# Shaping a nanobody against a prophage protein

Our target was a prophage protein from Enterobacterales, possibly just one domain of it. The site combined helices, strands and loops, with hydrophobic patches among charged side chains.

Target sequence: MSENNRMTNVPEFLGDLDAGVFMNKISAALNNVALGTDMNGGTGEVHLVFKFVQIDDGRLEVQHKLKMITPTKRGKKSEEDTTKTPMWVGKGGKMTLLPEDQGQLFGIDGSVDGKLKAVK

Starting nanobody: QVQLQESGGGLVQAGSSLRLACAATGSIFSRLLMGWYRQAPGKQRGMVAIIKSTGRKEYADSVKGRFTISRDNAKNTVYLQMNSLKPEDTATYYCHALPAAGTDIPPDGYDYWGQGTQVTVSS

Backbone model:
């Protein structure tokens, strides 16, 4: 397996966060902060913060924050939100929505009632 | 709570077509990914097709060119169009959903499964 198959694909990773909503928010944030800075001067900022919290063996909750600091005529406006997306950790640390071992998704009997069952 | 209901299975002759549907009901969340898996008796359950919220699709090699996954977001439903069916496609087909949590975490975890629908392809 090549080293590239073990690396997180950044465009796909960002596109998978909160079903694509996070990437759309980044695009809007970049535009809004750039426009505000160009119009009002000063310094604008966009911050992306990723926190990784283990929720199961080989599975993380990726907590992703977007913060904007936009210059205004009288000062600055600051906005932020945080959303969460579960991700599996594969070989080499590659993060994906589905695990490489798909058995991690199933109960041993194969019977489910539309909910994930805990399998020990 | 998301619940998944599969439909569209049946007994058909080789070369026939079937269309499976998986309707998500209950609480409405953005869907990160939905997909179809299948399991024949004595075999491991395996991926057949998946579709991400971005529209990206992936297929098992054994079904490429014959099966098509699609999604109707207004109905919270994912379809599997199965053409040129072979006896080797005989299995129980299960729907899987990974709903987006946003700021809310589902009480029963992140992965949801349907009860399965039987597809039997006779020679």
């Amino acid at each position: 397996m090549s080293e590239n198959n073990r690396m997180t694909n950044v465009p796909e990773f960002l596109g998978d966060l909160d079903a694509g909503v996070f990437m759309n928010k980044i695009s809007a944030a970049l535009n809004n902060v750039a426009l505000g800075t160009d119009m009002n001067g000063g310094t604008g900022e966009v911050h992306l913060v990723f926190k990784f919290v283990q929720i199961d063996d080989g599975r993380l909750e990726v907590q992703h924050k977007l913060k904007m600091i936009t210059p205004t005529k009288r000062g600055k406006k600051s906005e932020e939100d945080t959303t969460k997306t579960p991700m599996w950790v594969g070989k080499g640390g590659k993060m994906t929505l589905l695990p490489e071992d798909q058995g991690q998704l199933f109960g041993i009997d194969g019977s489910v009632d539309g909910k994930l069952k805990a399998v020990k | 709570q998301v619940q998944l209901q599969e439909s569209g299975g049946g007994l058909v002759q080789a070369g026939s077509s079937l269309r499976l549907a998986c309707a998500a009901t209950g609480s409405i969340f953005s869907r990160l990914l939905m997909g179809w898996y299948r399991q024949a008796p004595g075999k491991q359950r395996g991926m057949v097709a998946i579709i991400k919220s971005t529209g990206r699709k992936e297929y098992a090699d054994s079904v490429k060119g014959r099966f098509t996954i699609s999604r109707d977001n207004a109905k919270n439903t994912v379809y599997l169009q199965m053409n040129s069916l072979k006896p080797e496609d005989t299995a129980t087909y299960y729907c899987h959903a990974l709903p987006a949590a946003g700021t809310d975490i589902p009480p029963d975890g992140y992965d949801y499964w349907g009860q399965g629908t039987q597809v039997t392809v006779s020679s």

Every structure here was modelled, and every gain or loss of binding was judged by computation rather than measured. Numbering runs sequentially along each chain, not by an antibody scheme. Each round made replacements in the binder's best version so far, the current lead.

## Round 1

We began with Leu98Lys and Ile105Pro in CDR3. The binder's Leu98 had rested against target Leu97, while its Ile105 grazed target Glu61 and Lys84. The variant was predicted to hold on far more loosely than the starting design. No reliable pose emerged; a charge at a hydrophobic contact may have been costly, as may the proline.

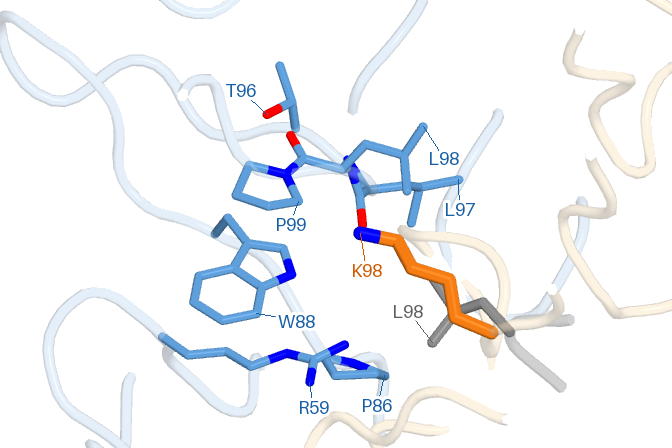
Leu98Lys, laid onto the earlier pose near target Leu97 and Leu98, with the old side chain gray, the new one orange and target residues blue. Throughout, dashed lines are the polar contacts of just the one model drawn; the description keeps to bonds found in a majority of the models.

## Round 2

Next came Asp108Asn and Asp111Trp, also in CDR3. Asp108 had no stable partner, while Asp111 formed a salt bridge with target Arg59. Introducing them sharply lowered predicted affinity. The binder could not be placed confidently, perhaps because tryptophan offered the arginine no countercharge.

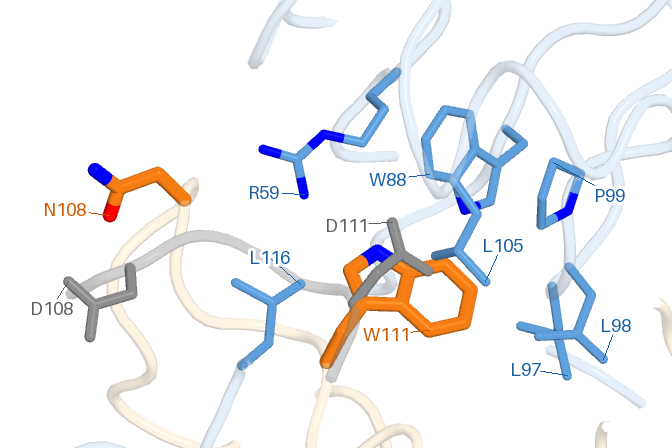
Asp111Trp and Asp108Asn near target Arg59 and Trp88.

## Round 3

His96Ile and Leu98Val altered CDR3, where the histidine brushed target Leu98 and Leu105 and the leucine met target Leu97. This was a strongly affinity-reducing change in the model, with no dependable pose. Valine may have been too short, though the histidine's loss could also have mattered.

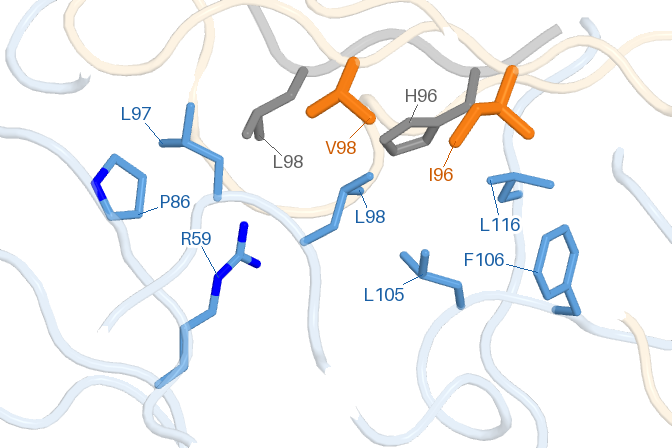
His96Ile and Leu98Val near target Leu97, Leu98 and Leu105.

## Round 4

We paired Ser53Phe in CDR2 with Asp111Leu. Ser53 had hydrogen-bonded to target Ala19's backbone, and Asp111 had bridged to target Arg59. The bottom line was much poorer predicted binding. No convincing complex formed, plausibly because neither hydrophobic newcomer could make those polar interactions.

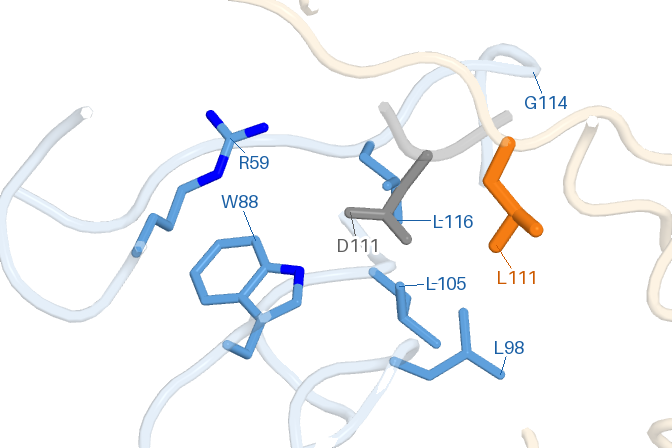
Asp111Leu near target Arg59 and Trp88.

## Round 5

Then came Leu33Gly in CDR1, with Asp111Asn. Leu33 had nestled against target Leu97 and Leu98; Asp111 supplied the bridge to target Arg59. For computed binding, the pair was severely detrimental. The pose was uncertain, as might follow from removing both a hydrophobic contact and a charge.

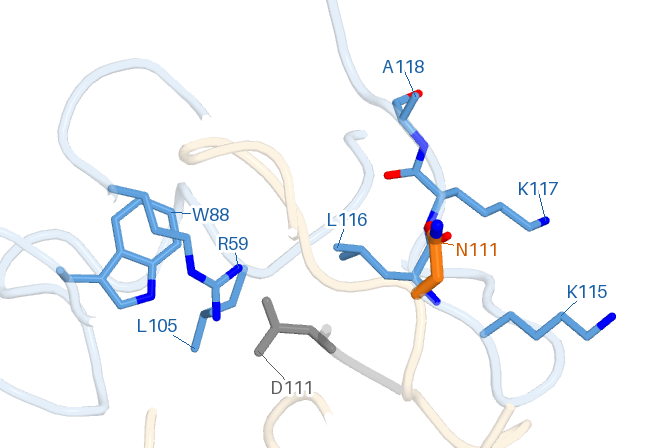
Asp111Asn, laid onto the earlier pose near target Arg59 and Leu116.

## Round 6

Asp111Asn returned with Ser30Thr, at a CDR1 position that skimmed target Ala19. The prediction was a setback. In a shifted pose, Thr30 had no steady partner, and Asn111 traded target Arg59 for hydrogen bonds to the backbones of target Leu105 and Gly114. These apparently could not replace the salt bridge. The milder loss than in round 5 suggested that Leu33 mattered too.

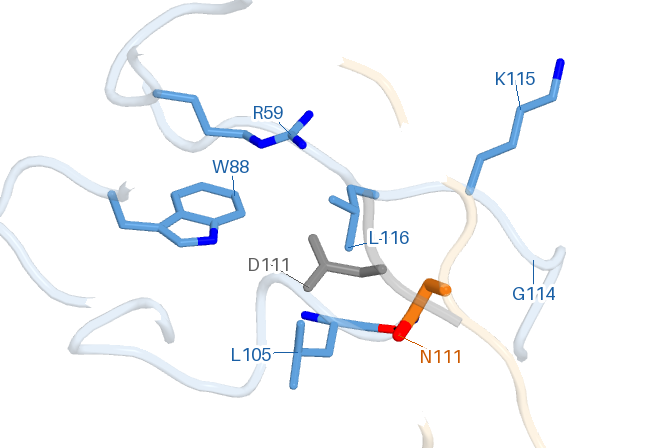
Asp111Asn near target Arg59, Leu105 and Gly114.

## Round 7

Here we combined Ser53Ala and Ile105Thr. The serine bonded to target Ala19's backbone; the isoleucine only grazed target Glu61 and Lys84. This variant was predicted to hold on more tightly and became the current lead.

Ala53 lost the hydrogen bond but still touched target Ala19. Thr105 hydrogen-bonded to both target Glu61 and Lys84, and the binder's Lys52 gained a salt bridge with target Glu12. A hydroxyl probably suited that charged patch, though neither replacement was tested alone.

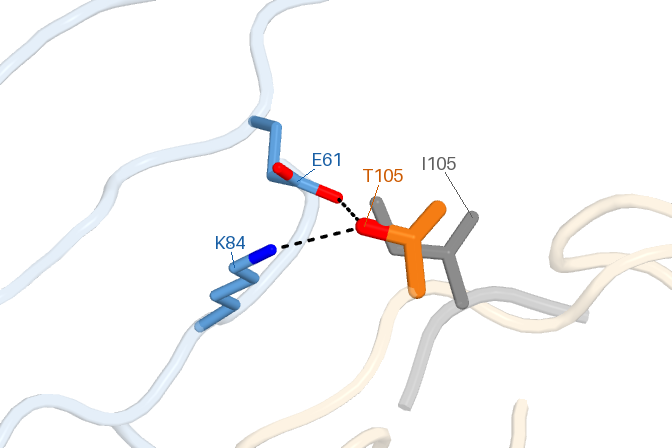
Ile105Thr beside target Glu61 and Lys84.

## Round 8

Pro99Leu and Gly102Ser followed in CDR3. Pro99 had no lasting contact, while Gly102 shared a backbone hydrogen bond with target Lys84. Introducing them raised predicted affinity, and both were carried forward. Leu99 merely brushed target Pro86, Ser102 skimmed target Thr82 through Lys84, and the binder's Tyr110 gained packing against target Glu61. These modest contacts did not clearly explain the gain.

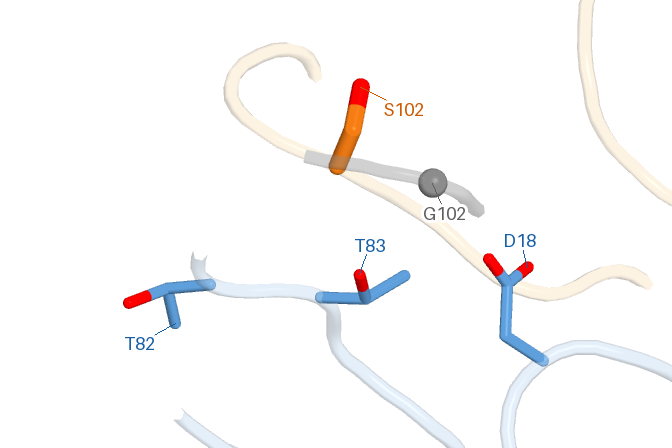
Gly102Ser near target Thr82 and Thr83.

## Round 9

Leu99Val and Ser102Phe revisited those lightly touching positions. The change was affinity-neutral in the model, so the current lead stayed. Val99 still grazed target Pro86. Phe102 lay against target Glu61 and Lys84 through Pro86, with a backbone bond to Lys84, while the binder's Tyr110 swapped packing on target Glu61 for Arg59. More contact brought no evident benefit.

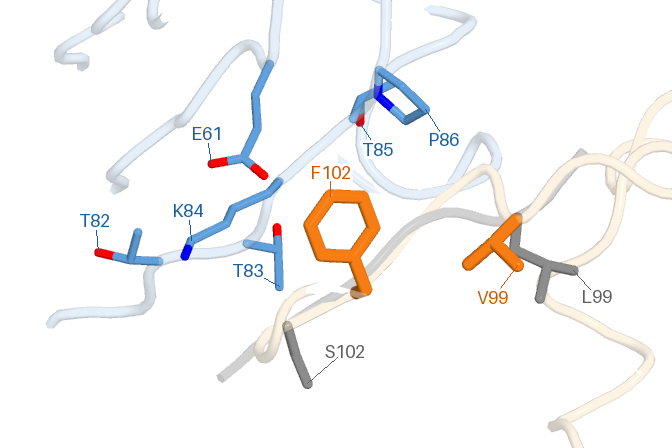
Ser102Phe and Leu99Val near target Glu61, Lys84 and Pro86.

## Round 10

We tried Leu32Pro in CDR1 and Gly109Lys in CDR3. Leu32 had touched target Asp18, Ala19, Thr85, Pro86 and Leu97; Gly109 barely reached target Lys115. The bottom line was poorer predicted binding. The pose moved, and Pro32 made no steady contact. Lys109's new salt bridge with target Asp109 apparently did not compensate.

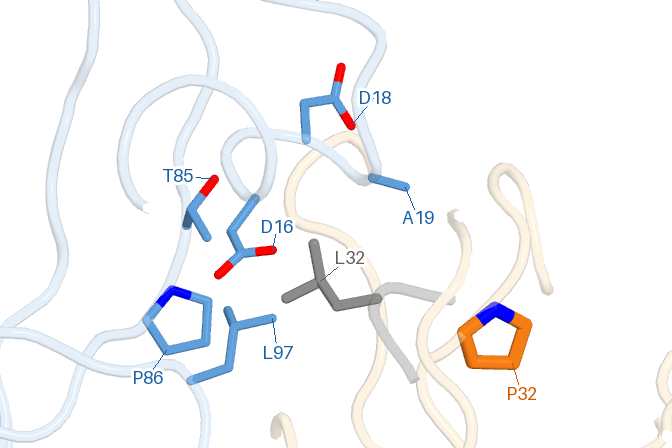
Leu32Pro near target Asp18, Ala19, Pro86 and Leu97.

## Round 11

Leu33Asp came with Gly109Thr. The leucine sat against target Leu97 and Leu98, and the glycine brushed target Lys115. For modelled binding, this was highly detrimental, leaving no trustworthy pose. Like glycine earlier, aspartate probably could not supply the hydrophobic contact those leucines favored.

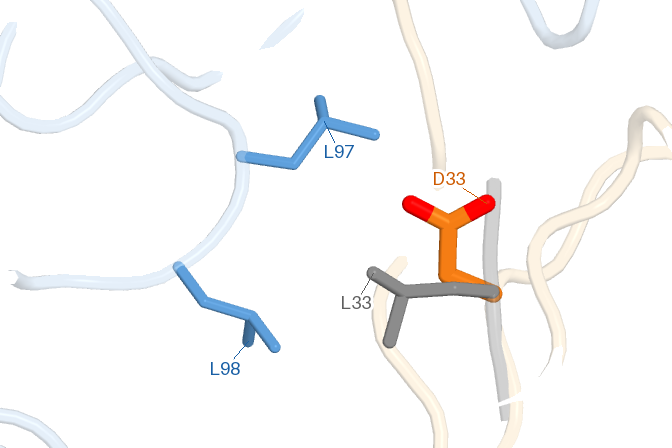
Leu33Asp, laid onto the earlier pose beside target Leu97 and Leu98.

## Round 12

Ala101Val and Pro107Ser both fell in CDR3. Ala101 now shared a backbone hydrogen bond with target Lys84; Pro107 had no stable partner. The computed result was a setback. The pose shifted, Val101 only grazed target Lys84, and Ser107 found no partner. A branched side chain may have crowded the loop.

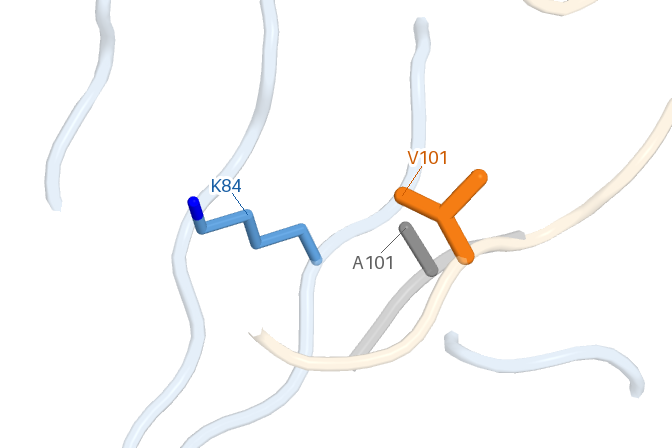
Ala101Val beside target Lys84.

## Round 13

In CDR2 we made Lys52Met and Thr54Asp. Lys52 formed salt bridges with target Glu12 and Asp16, while Thr54 skimmed target Gly15 and Asp16. The variant was expected to hold on more loosely. Neither new residue kept a steady contact, although the binder's Arg56 picked up target Asp16. Removing positive charge and adding negative charge likely suited this acidic patch poorly.

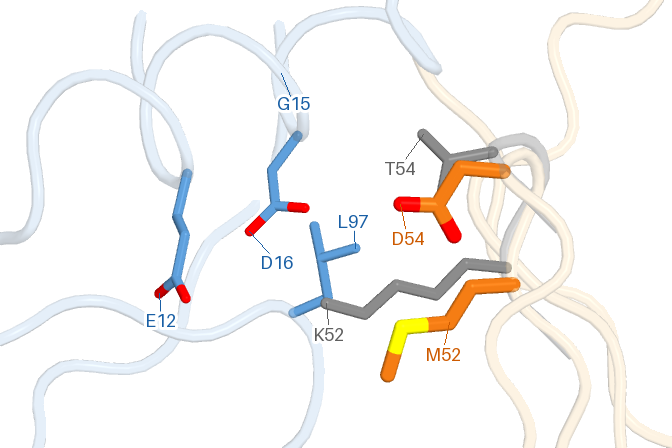
Lys52Met and Thr54Asp near target Glu12, Gly15 and Asp16.

## Round 14

Next were Ser30Gly and Tyr110Trp. Ser30 now hydrogen-bonded to target Asp18; Tyr110 packed against target Ile55, Glu61 and Pro86 and hydrogen-bonded to Glu61. Introducing them lowered predicted affinity. In the shifted pose, Trp110 kept that packing and added target Lys84, but both hydrogen bonds vanished, suggesting that hydroxyls mattered more than ring size.

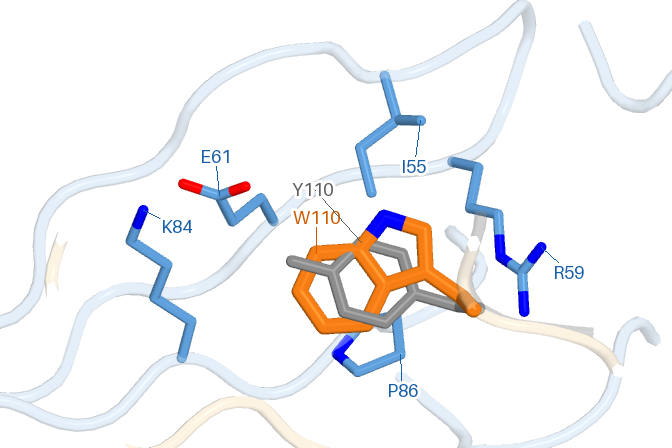
Tyr110Trp among target Ile55, Glu61, Lys84 and Pro86.

## Round 15

Glu58Arg in CDR2 accompanied Ala101Gly. Glu58 had no consistent contact, while Ala101 had its backbone bond to target Lys84. The change was affinity-enhancing in the model and gave a new current lead.

Arg58 just reached target Leu98, and Gly101 only brushed target Asp18, Lys84 and Thr85. But the pose shifted, and the binder's Arg31 gained a salt bridge with target Asp18 and packing against target Val21. Glycine may have allowed closer settling, though Arg58 could also have contributed.

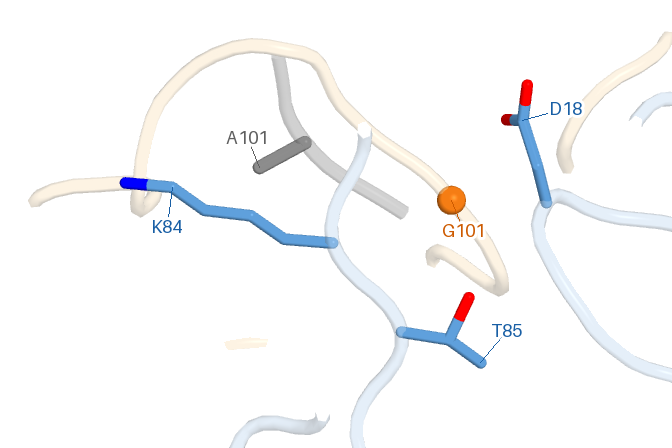
Ala101Gly near target Asp18, Lys84 and Thr85, with the old binder laid onto the new pose.

## Round 16

We combined Ile50Leu in CDR2 with Tyr110Lys. Ile50 touched target Leu98, while Tyr110 still engaged target Ile55, Glu61 and Pro86. The bottom line was weaker predicted binding. Leu50 added target Pro99, but Lys110 kept only target Pro86, and the pose shifted, breaking the binder's Arg31 salt bridge. Lysine apparently replaced neither ring nor hydroxyl.

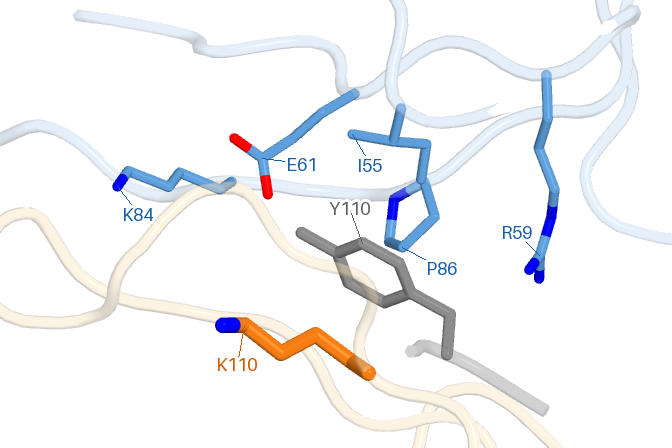
Tyr110Lys near target Ile55, Glu61 and Pro86.

## Round 17

Arg31Ile in CDR1 came with Thr105Val. Arg31 bridged to target Asp18 and lay against target Ala19 and Val21; Thr105 hydrogen-bonded to target Glu61 and Lys84. For computed binding, the pair was detrimental. The pose moved, Ile31 barely reached target Ala19, and Val105 had no steady contact. Valine resembles threonine in shape, so the missing hydroxyl probably mattered, alongside arginine's lost charge.

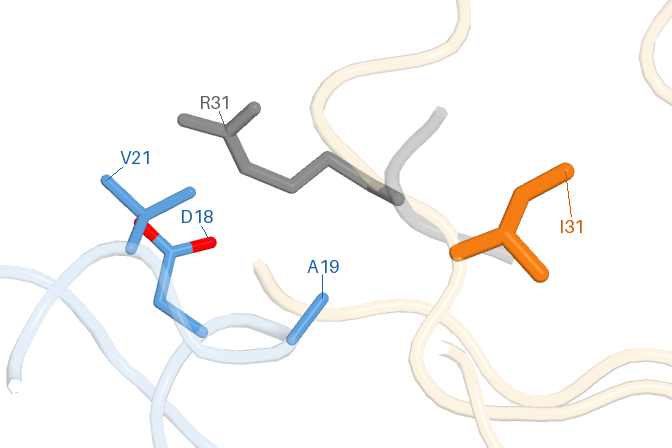
Arg31Ile near target Asp18, Ala19 and Val21.

## What this target wants

The best design came from round 15, carrying Ser53Ala, Glu58Arg, Pro99Leu, Ala101Gly, Gly102Ser and Ile105Thr. It had a confidently modelled interface and was predicted to bind far better than the start.

Final nanobody: QVQLQESGGGLVQAGSSLRLACAATGSIFSRLLMGWYRQAPGKQRGMVAIIKATGRKRYADSVKGRFTISRDNAKNTVYLQMNSLKPEDTATYYCHALLAGSTDTPPDGYDYWGQGTQVTVSS

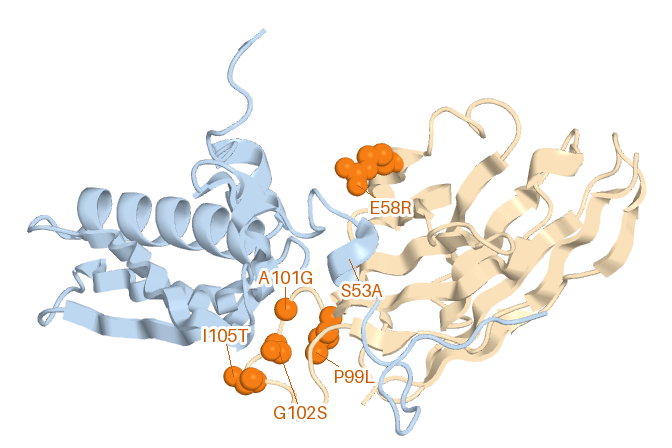
The final complex, with the target pale blue, the binder pale orange and side chains differing from the start as orange spheres.

Because replacements came in pairs, individual roles remained inferences. The predictions favored hydrophobic side chains at binder positions 33, 50 and 98, against target Leu97 and Leu98. The untested framework residues Tyr37, Arg45 and Trp113 covered target Phe106.

Around that core, they favored matched charges: the binder's Arg31 with target Asp18, its Lys52 with target Glu12 and Asp16, and its Asp111 with target Arg59. They also favored hydroxyls facing target Glu61, from the binder's Thr105 and Tyr110, and a small residue at binder position 101.

They argued against shrinking or charging the core leucines, neutralizing those salt bridges, putting proline at binder position 32, or trading those hydroxyls for bulk.